# Nanobody variants against a Bradyrhizobium Rieske protein

The target was a Rieske domain-containing protein from Bradyrhizobium.

Target sequence: MVDDHLPGDSAGSHGLWFPVCDFKRLVDAGIVPVRVAGLDLVLMASEGGAFACERACPHEQADLAGGRVSGGRLFCPRHAASFYLTDGAVSSGWQIRPLRLYPVRVERGEVLIDAAALKSAGEG

Starting nanobody, numbered sequentially along the chain: QVQLVESGGGVVQPGRSLRLSCAASGFTEGINAMGWYRQAPGKQRELVASIVKKYDRTNYADSVKGRFTISRDNSKNTMYLQMNSLKPEDTAVYYCATAKRRISDIGVYWGQGTQVTVSS

Predicted structure:
Amino acid sequence: MVDDHLPGDSAGSHGLWFPVCDFKRLVDAGIVPVRVAGLDLVLMASEGGAFACERACPHEQADLAGGRVSGGRLFCPRHAASFYLTDGAVSSGWQIRPLRLYPVRVERGEVLIDAAALKSAGEG
Amino acid sequence: QVQLVESGGGVVQPGRSLRLSCAASGFTEGINAMGWYRQAPGKQRELVASIVKKYDRTNYADSVKGRFTISRDNSKNTMYLQMNSLKPEDTAVYYCATAKRRISDIGVYWGQGTQVTVSS
């Protein structure tokens, strides 16, 4: 099962893992924007782990780099909506699609993303 | 721009071996991850094996563990896939992929593919 696994599958994810950020930097900043394969993403630290998702909130395209992470959730900077970091599910009361997550892992103090799991046409 | 050329595919009997090569050319600075994917007829493209260049760390799909080995020769910008004990279910077009750091983003590049056919 390639590509339709939940992002962040920690134990056996197979991917084209590419380092994108120092983990200490991510912990210090909380949220770090990155651009990979033509996609604008945010990285997040939560509870000793790292996560990645799309940068534009599914609701009204708010910039999630301006949000905050608390209690395993990413809070949109413009609305009360929040998204669980484990599966992207939106908080109750909202009729919007789940937040799209992308697999990451932390190794040797660096955050790695599965660059080939991104479906954008990108470069090349 | 990175260009990838796969070679080494062919038709073999079950139980035999093949060695695939992926040569990278162009501006290859900043390539830090490489991998092999395959796509069988009527199926989605799937990861076979990958390597993170900085740590020489390898990953394999469960279906190929113990049979396939990914390796690289940094002096030639070439990645290899040694495929042993081939099975008919390994029949697919095999693609090389790389990820490269660029000025403002990370680019992903694909080769054109090489056919591997394992006929019983």

All structures here were predicted, and the binding outcomes were computed from them rather than measured.

## N32E and R57T

Asn32 in CDR1 lay against the target's Phe18 and Pro19. Arg57 in CDR2 formed a salt bridge with target Glu107 but sat near target Arg105. Predicted binding improved, and this candidate became the working design.

Glu32 kept the Phe18 contact, Thr57 grazed target Arg108, and framework Tyr37 gained contact with target Leu16. Relieving repulsion between the arginines may have outweighed the lost salt bridge, though neither swap was tested alone.

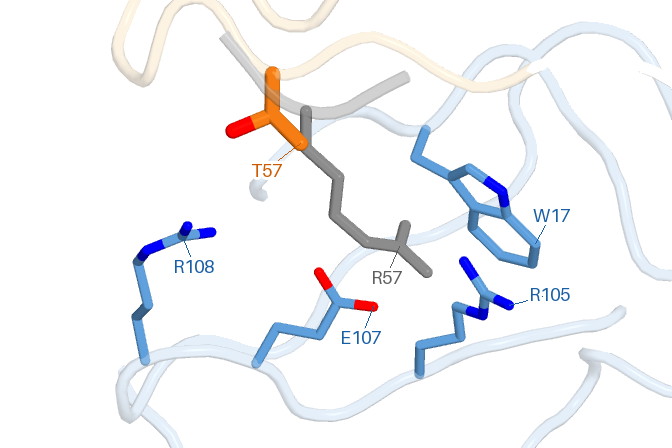
R57T near Arg105, Glu107 and Arg108, with the old side chain gray, the new one orange and target residues blue. In every panel, a dashed line is a polar contact in that particular model; the description keeps to bonds found in a majority of the models.

## S50R and K100L

Ser50 in CDR2 hydrogen-bonded to the target's Gly15 backbone and touched its Leu16, while Lys100 in CDR3 brushed its Phe18. Predicted binding was much weaker, and the nanobody could not be placed reliably. Arginine may have been too long for the serine's space.

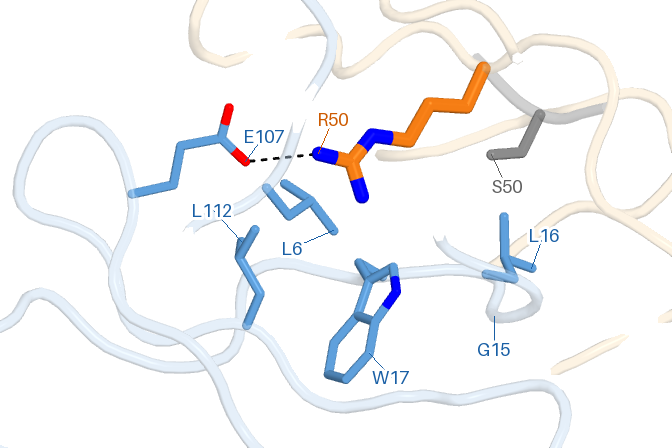
S50R beside target Gly15, Leu16 and Trp17.

## A33I and I106R

Ala33 in CDR1 rested on target Leu16 and Phe18. Ile106 in CDR3 sat among the target's Phe18, Val20 and Val36, pairing backbone to backbone with its Arg35 and Ala37. The candidate came out far behind in the prediction, with no dependable binding mode. A charge in this hydrophobic patch, or crowding at position 33, could explain that.

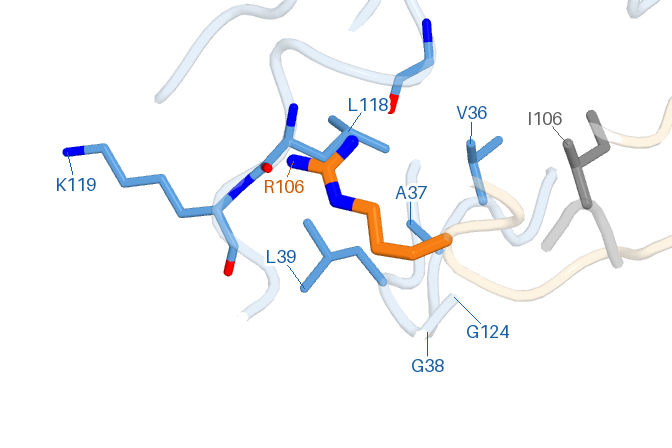
I106R, laid onto the earlier design's pose, near target Val36, Ala37 and Ala115.

## V52Y and T57Q

In CDR2, Val52 contacted the target's Trp17 and Pro19, and Thr57 just reached its Arg108. Predicted affinity decreased.

Tyr52 kept Pro19 but lost Trp17, Gln57 only skimmed target Glu107 and Arg108, and framework Tyr60 lost its backbone hydrogen bond to target His14. The compact valine probably fitted better beside the tryptophan.

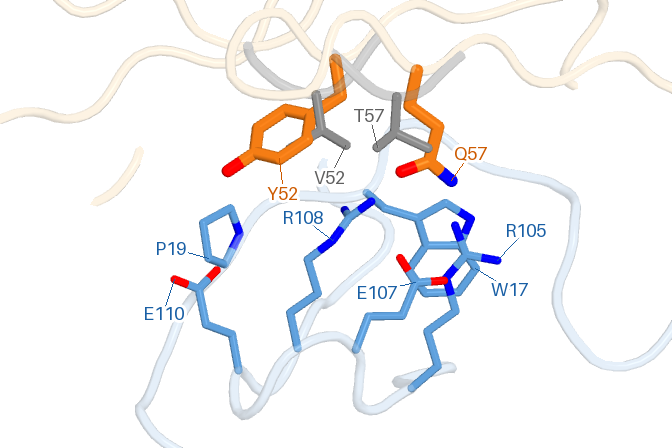
V52Y and T57Q with target Trp17, Pro19, Glu107 and Arg108.

## Y55H and G107N

Tyr55 in CDR2 leaned on the target's Arg108 and hydrogen-bonded to its Glu110. Gly107 in CDR3 had no persistent target contact. Predicted binding was sharply reduced, and the complex was too uncertain to read. Histidine may have served poorly in the tyrosine's place, or asparagine may have disturbed CDR3.

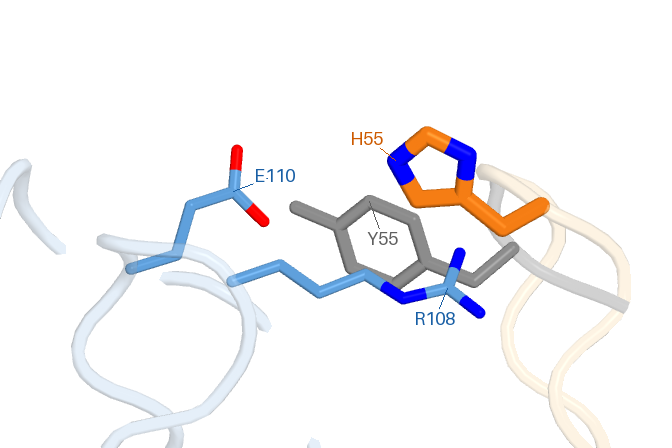
Y55H beside target Arg108 and Glu110.

## R101F

Arg101 in CDR3 lay along the target's Phe18 and hydrogen-bonded to its Pro19 backbone. Predicted affinity decreased steeply, and no trustworthy pose emerged. Phenylalanine offers a packing surface but no side-chain hydrogen bond donor, a likely reason for the loss.

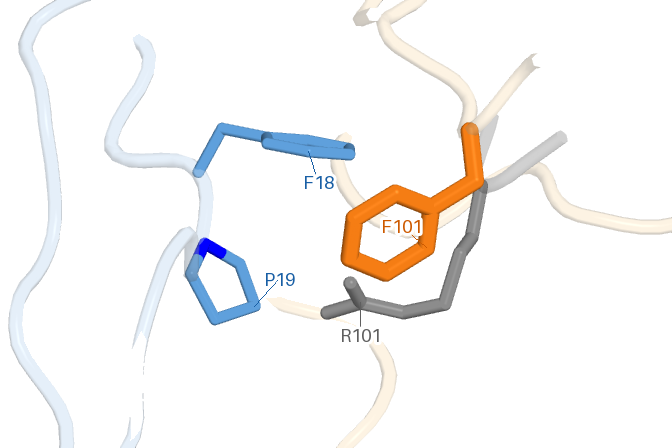
R101F next to target Phe18 and Pro19.

## R101Q

The same arginine, with its contacts to target Phe18 and Pro19, was swapped for glutamine. Predicted binding was weaker.

Gln101 only grazed Phe18 and made no bond to Pro19, and binder Tyr60 lost its bond to target His14. Glutamine can donate hydrogen bonds but is shorter, so the two swaps at this position suggested a need for both reach and a donor.

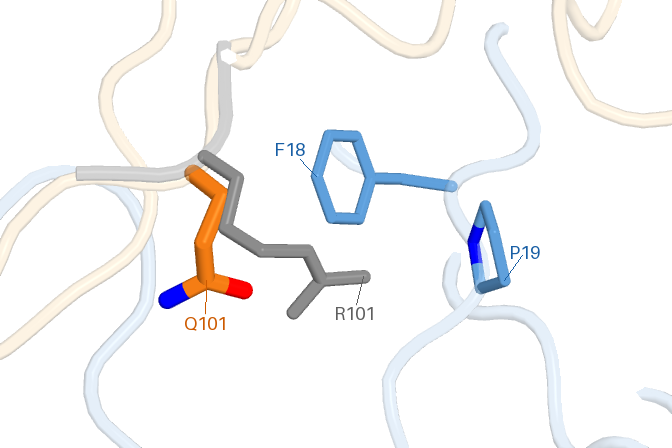
R101Q with target Phe18 and Pro19.

## D105G and G107V

In CDR3, Asp105 rested against target Arg35, while Gly107 had no lasting partner. The candidate came out ahead in the prediction, and both swaps joined the working design.

Gly105 scarcely reached Arg35, and Val107 found no regular contact. Binder Glu32 picked up target Pro19, while binder Val108 lost target Ala37. These contacts did not clearly explain the gain; a change in the loop's preferred shape was one possibility.

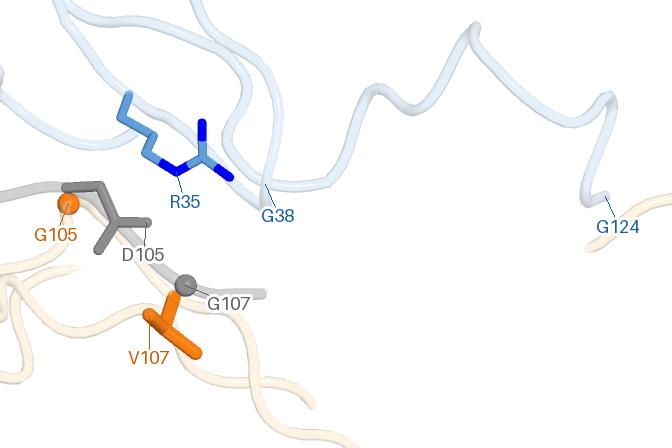
D105G and G107V near target Arg35 and Gly38.

## K54D and Y55F

CDR2 held target Glu110 through a salt bridge from Lys54 and a hydrogen bond from Tyr55, which also touched target Arg108. Predicted binding was far weaker, leaving the pose unresolved. Aspartate would face Glu110 with a like charge, a plausible cause, although the loss of the tyrosine hydroxyl was not tested separately.

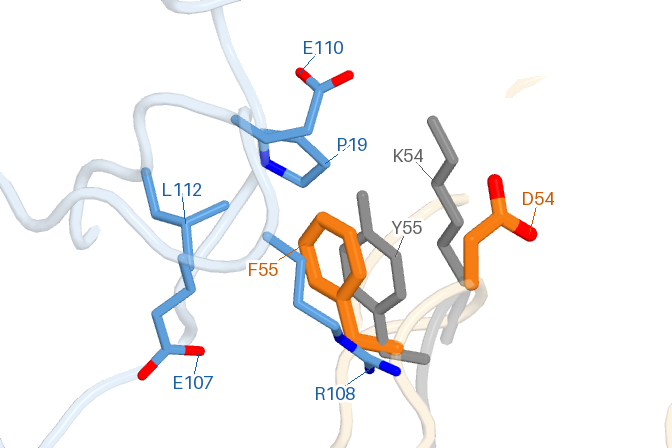
K54D and Y55F with target Pro19, Arg108 and Glu110.

## A99V

Ala99 in CDR3 sat against target Phe18. With valine there, predicted affinity decreased greatly.

Val99 touched target Leu16 as well as Phe18, and framework Trp110 reached target Lys119. However, the binder's Glu32, Ser50 and Val52 lost their links to the target's Pro19, Gly15 and Trp17, respectively. The two extra methyl groups seemed to act as a wedge, adding local contact while loosening the surrounding interface.

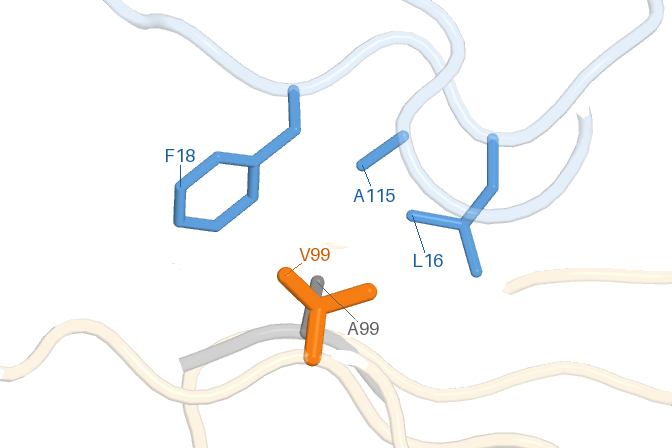
A99V among target Leu16, Phe18 and Ala115.

## G30A and V108L

Gly30 in CDR1 lightly touched target Phe18, and Val108 in CDR3 contacted target Ala115. This candidate fell far behind in the prediction and gave no credible docking arrangement. Both swaps added bulk, so at least one site may have lacked room.

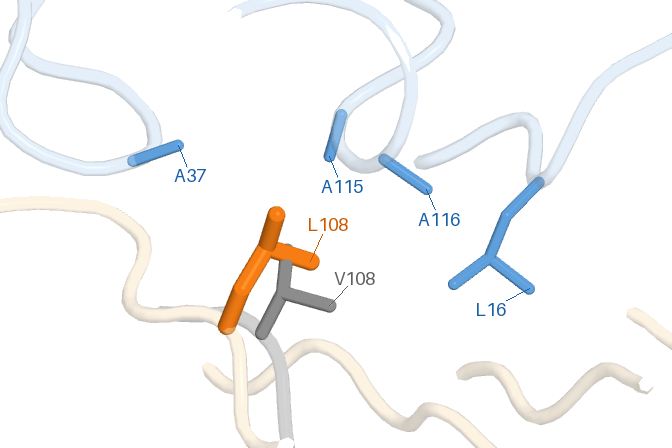
V108L near target Leu16, Ala37, Ala115 and Ala116.

## S50G and N59Q

In CDR2, Ser50 bonded to the target's Gly15 backbone, while Asn59 brushed its Trp17 and Arg105. Predicted binding was greatly reduced.

Gly50 only skimmed target Leu16, Gln59 made glancing contacts with target Ser13, Gly15, Trp17 and Arg105, and binder Glu32 lost target Pro19. The missing serine hydroxyl was the likelier cause.

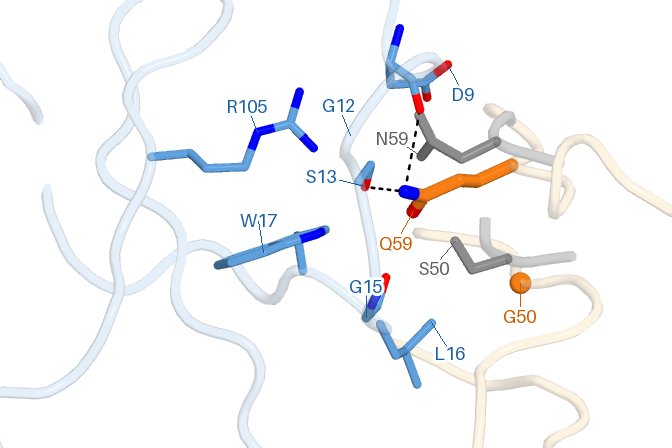
S50G and N59Q with target Ser13, Gly15, Leu16 and Trp17.

## S50G

Here Ser50, the partner of target Gly15, was changed alone. Predicted binding was again much weaker, this time without a reliable pose, so this swap was sufficient for a large loss. Together with the arginine candidate, it suggested that position 50 needed a small hydrogen-bonding side chain.

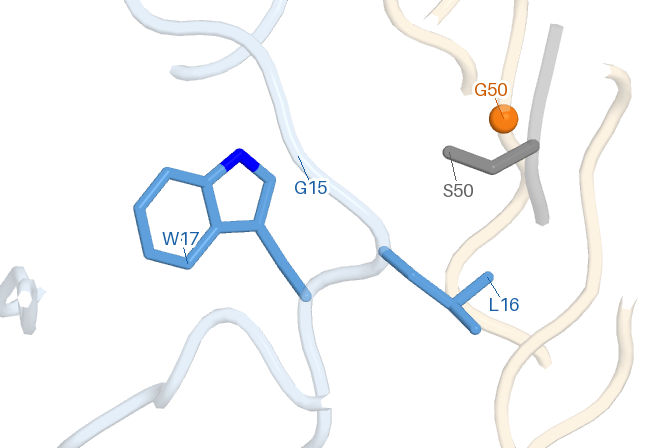
S50G beside target Gly15, Leu16 and Trp17.

## E32W and M34F

In CDR1, Glu32 lay on the target's Phe18 and Pro19, and Met34 had marginal contact with its Leu16. Predicted affinity decreased sharply, and the interface could not be modelled with confidence. Tryptophan may have crowded the target, or phenylalanine may have distorted the loop, since position 34 usually faces the nanobody's core.

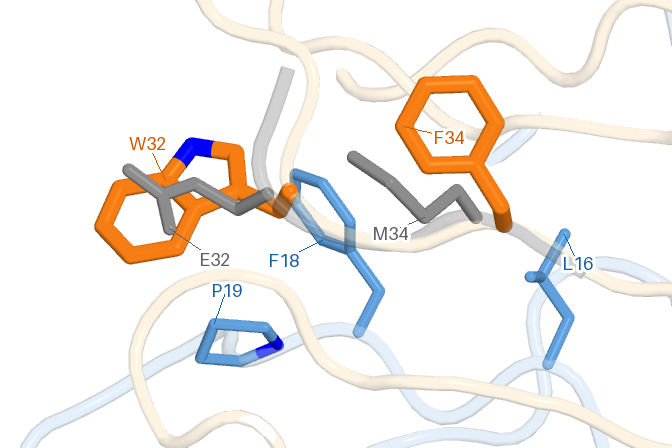
E32W and M34F near target Leu16, Phe18 and Pro19.

## G105L and I106L

In CDR3, Gly105 grazed target Arg35, while Ile106 covered the target's Phe18, Val20 and Val36 and made backbone bonds with its Arg35 and Ala37. The prediction put this candidate far behind, with its placement uncertain. Leucine's different branching may have spoiled the fit at 106, or the loop may have needed glycine's flexibility at 105.

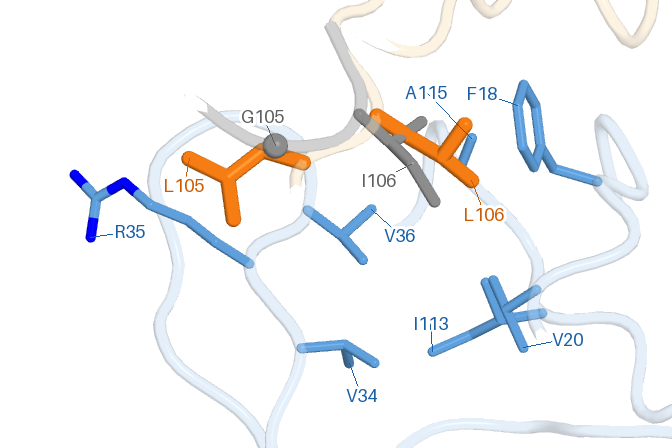
G105L and I106L, laid onto the earlier design's pose, with target Phe18, Val20, Arg35 and Val36.

## G30W and N59W

Both old residues made only faint contacts: Gly30 in CDR1 with target Phe18, and Asn59 in CDR2 with target Trp17 and Arg105. Predicted binding was heavily reduced.

The pose shifted. Trp59 settled on target Ser13 and His14, Trp30 found no stable partner, and binder Val108 reached target Ala116. Meanwhile, binder Glu32 and Val52 lost target Pro19, and binder Ala33 lost target Phe18. One or both bulky rings probably displaced the nanobody from these central contacts.

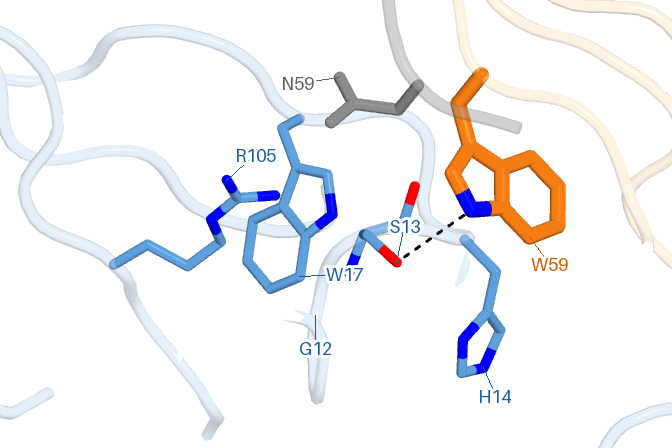
N59W beside target Ser13, His14, Trp17 and Arg105.

## Y55L

Tyr55 in CDR2 still contacted the target's Arg108 and hydrogen-bonded to its Glu110. With leucine, predicted affinity increased, and the swap was kept.

Leu55 nestled against target Glu107, Glu110 and Leu112, and its backbone hydrogen-bonded to Arg108. Binder Lys54 gained contact with target Pro19. The tyrosine hydroxyl was therefore dispensable, and a branched aliphatic side chain may have fitted better than a ring, though histidine and phenylalanine had only been tried alongside other swaps.

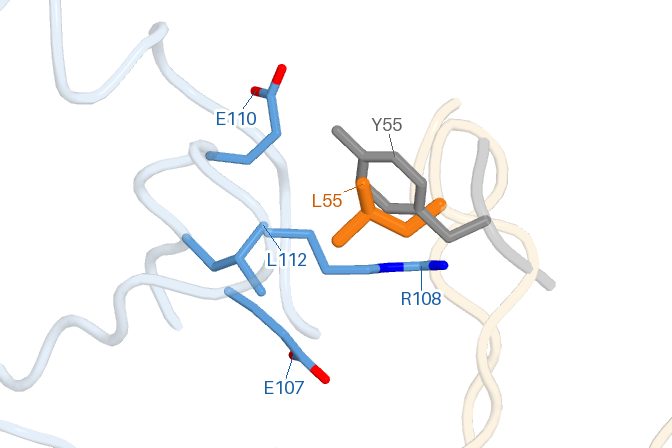
Y55L among target Glu107, Arg108, Glu110 and Leu112.

## N32E, Y55L, R57T, D105G and G107V together

This combination was the best design of the series, with much stronger predicted binding than the start.

Final sequence: QVQLVESGGGVVQPGRSLRLSCAASGFTEGIEAMGWYRQAPGKQRELVASIVKKLDTTNYADSVKGRFTISRDNSKNTMYLQMNSLKPEDTAVYYCATAKRRISGIVVYWGQGTQVTVSS

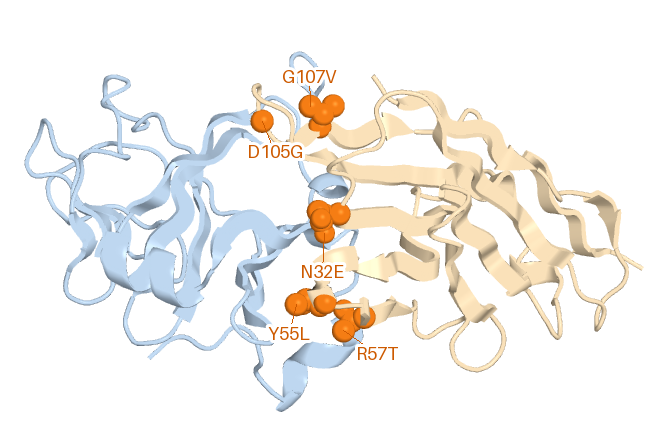
The whole final complex, with the target pale blue, the binder pale orange and side chains that differ from the start as orange spheres.

## What the predictions favored

The modelled interface centered on the target's stretch from His14 to Val20. Against it, the predictions favored a small hydrogen-bonding serine at binder position 50, a long donor in Arg101 and a very small side chain in Ala99, each supported by single swaps. Paired swaps also argued for keeping the binder's compact Ala33 and Val52, and its hydrophobic Ile106 against target Phe18, Val20 and Val36.

Around target Glu110 and Leu112, the favored binder residues were a positive Lys54 and an aliphatic Leu55, with a neutral Thr57 nearby. The predictions argued against extra bulk near target Leu16 and Phe18 and against removing side-chain hydrogen bonds to the target's backbone. More tentatively, they favored keeping charge out of the hydrophobic patch and avoiding like charges opposite target Arg105 or Glu110.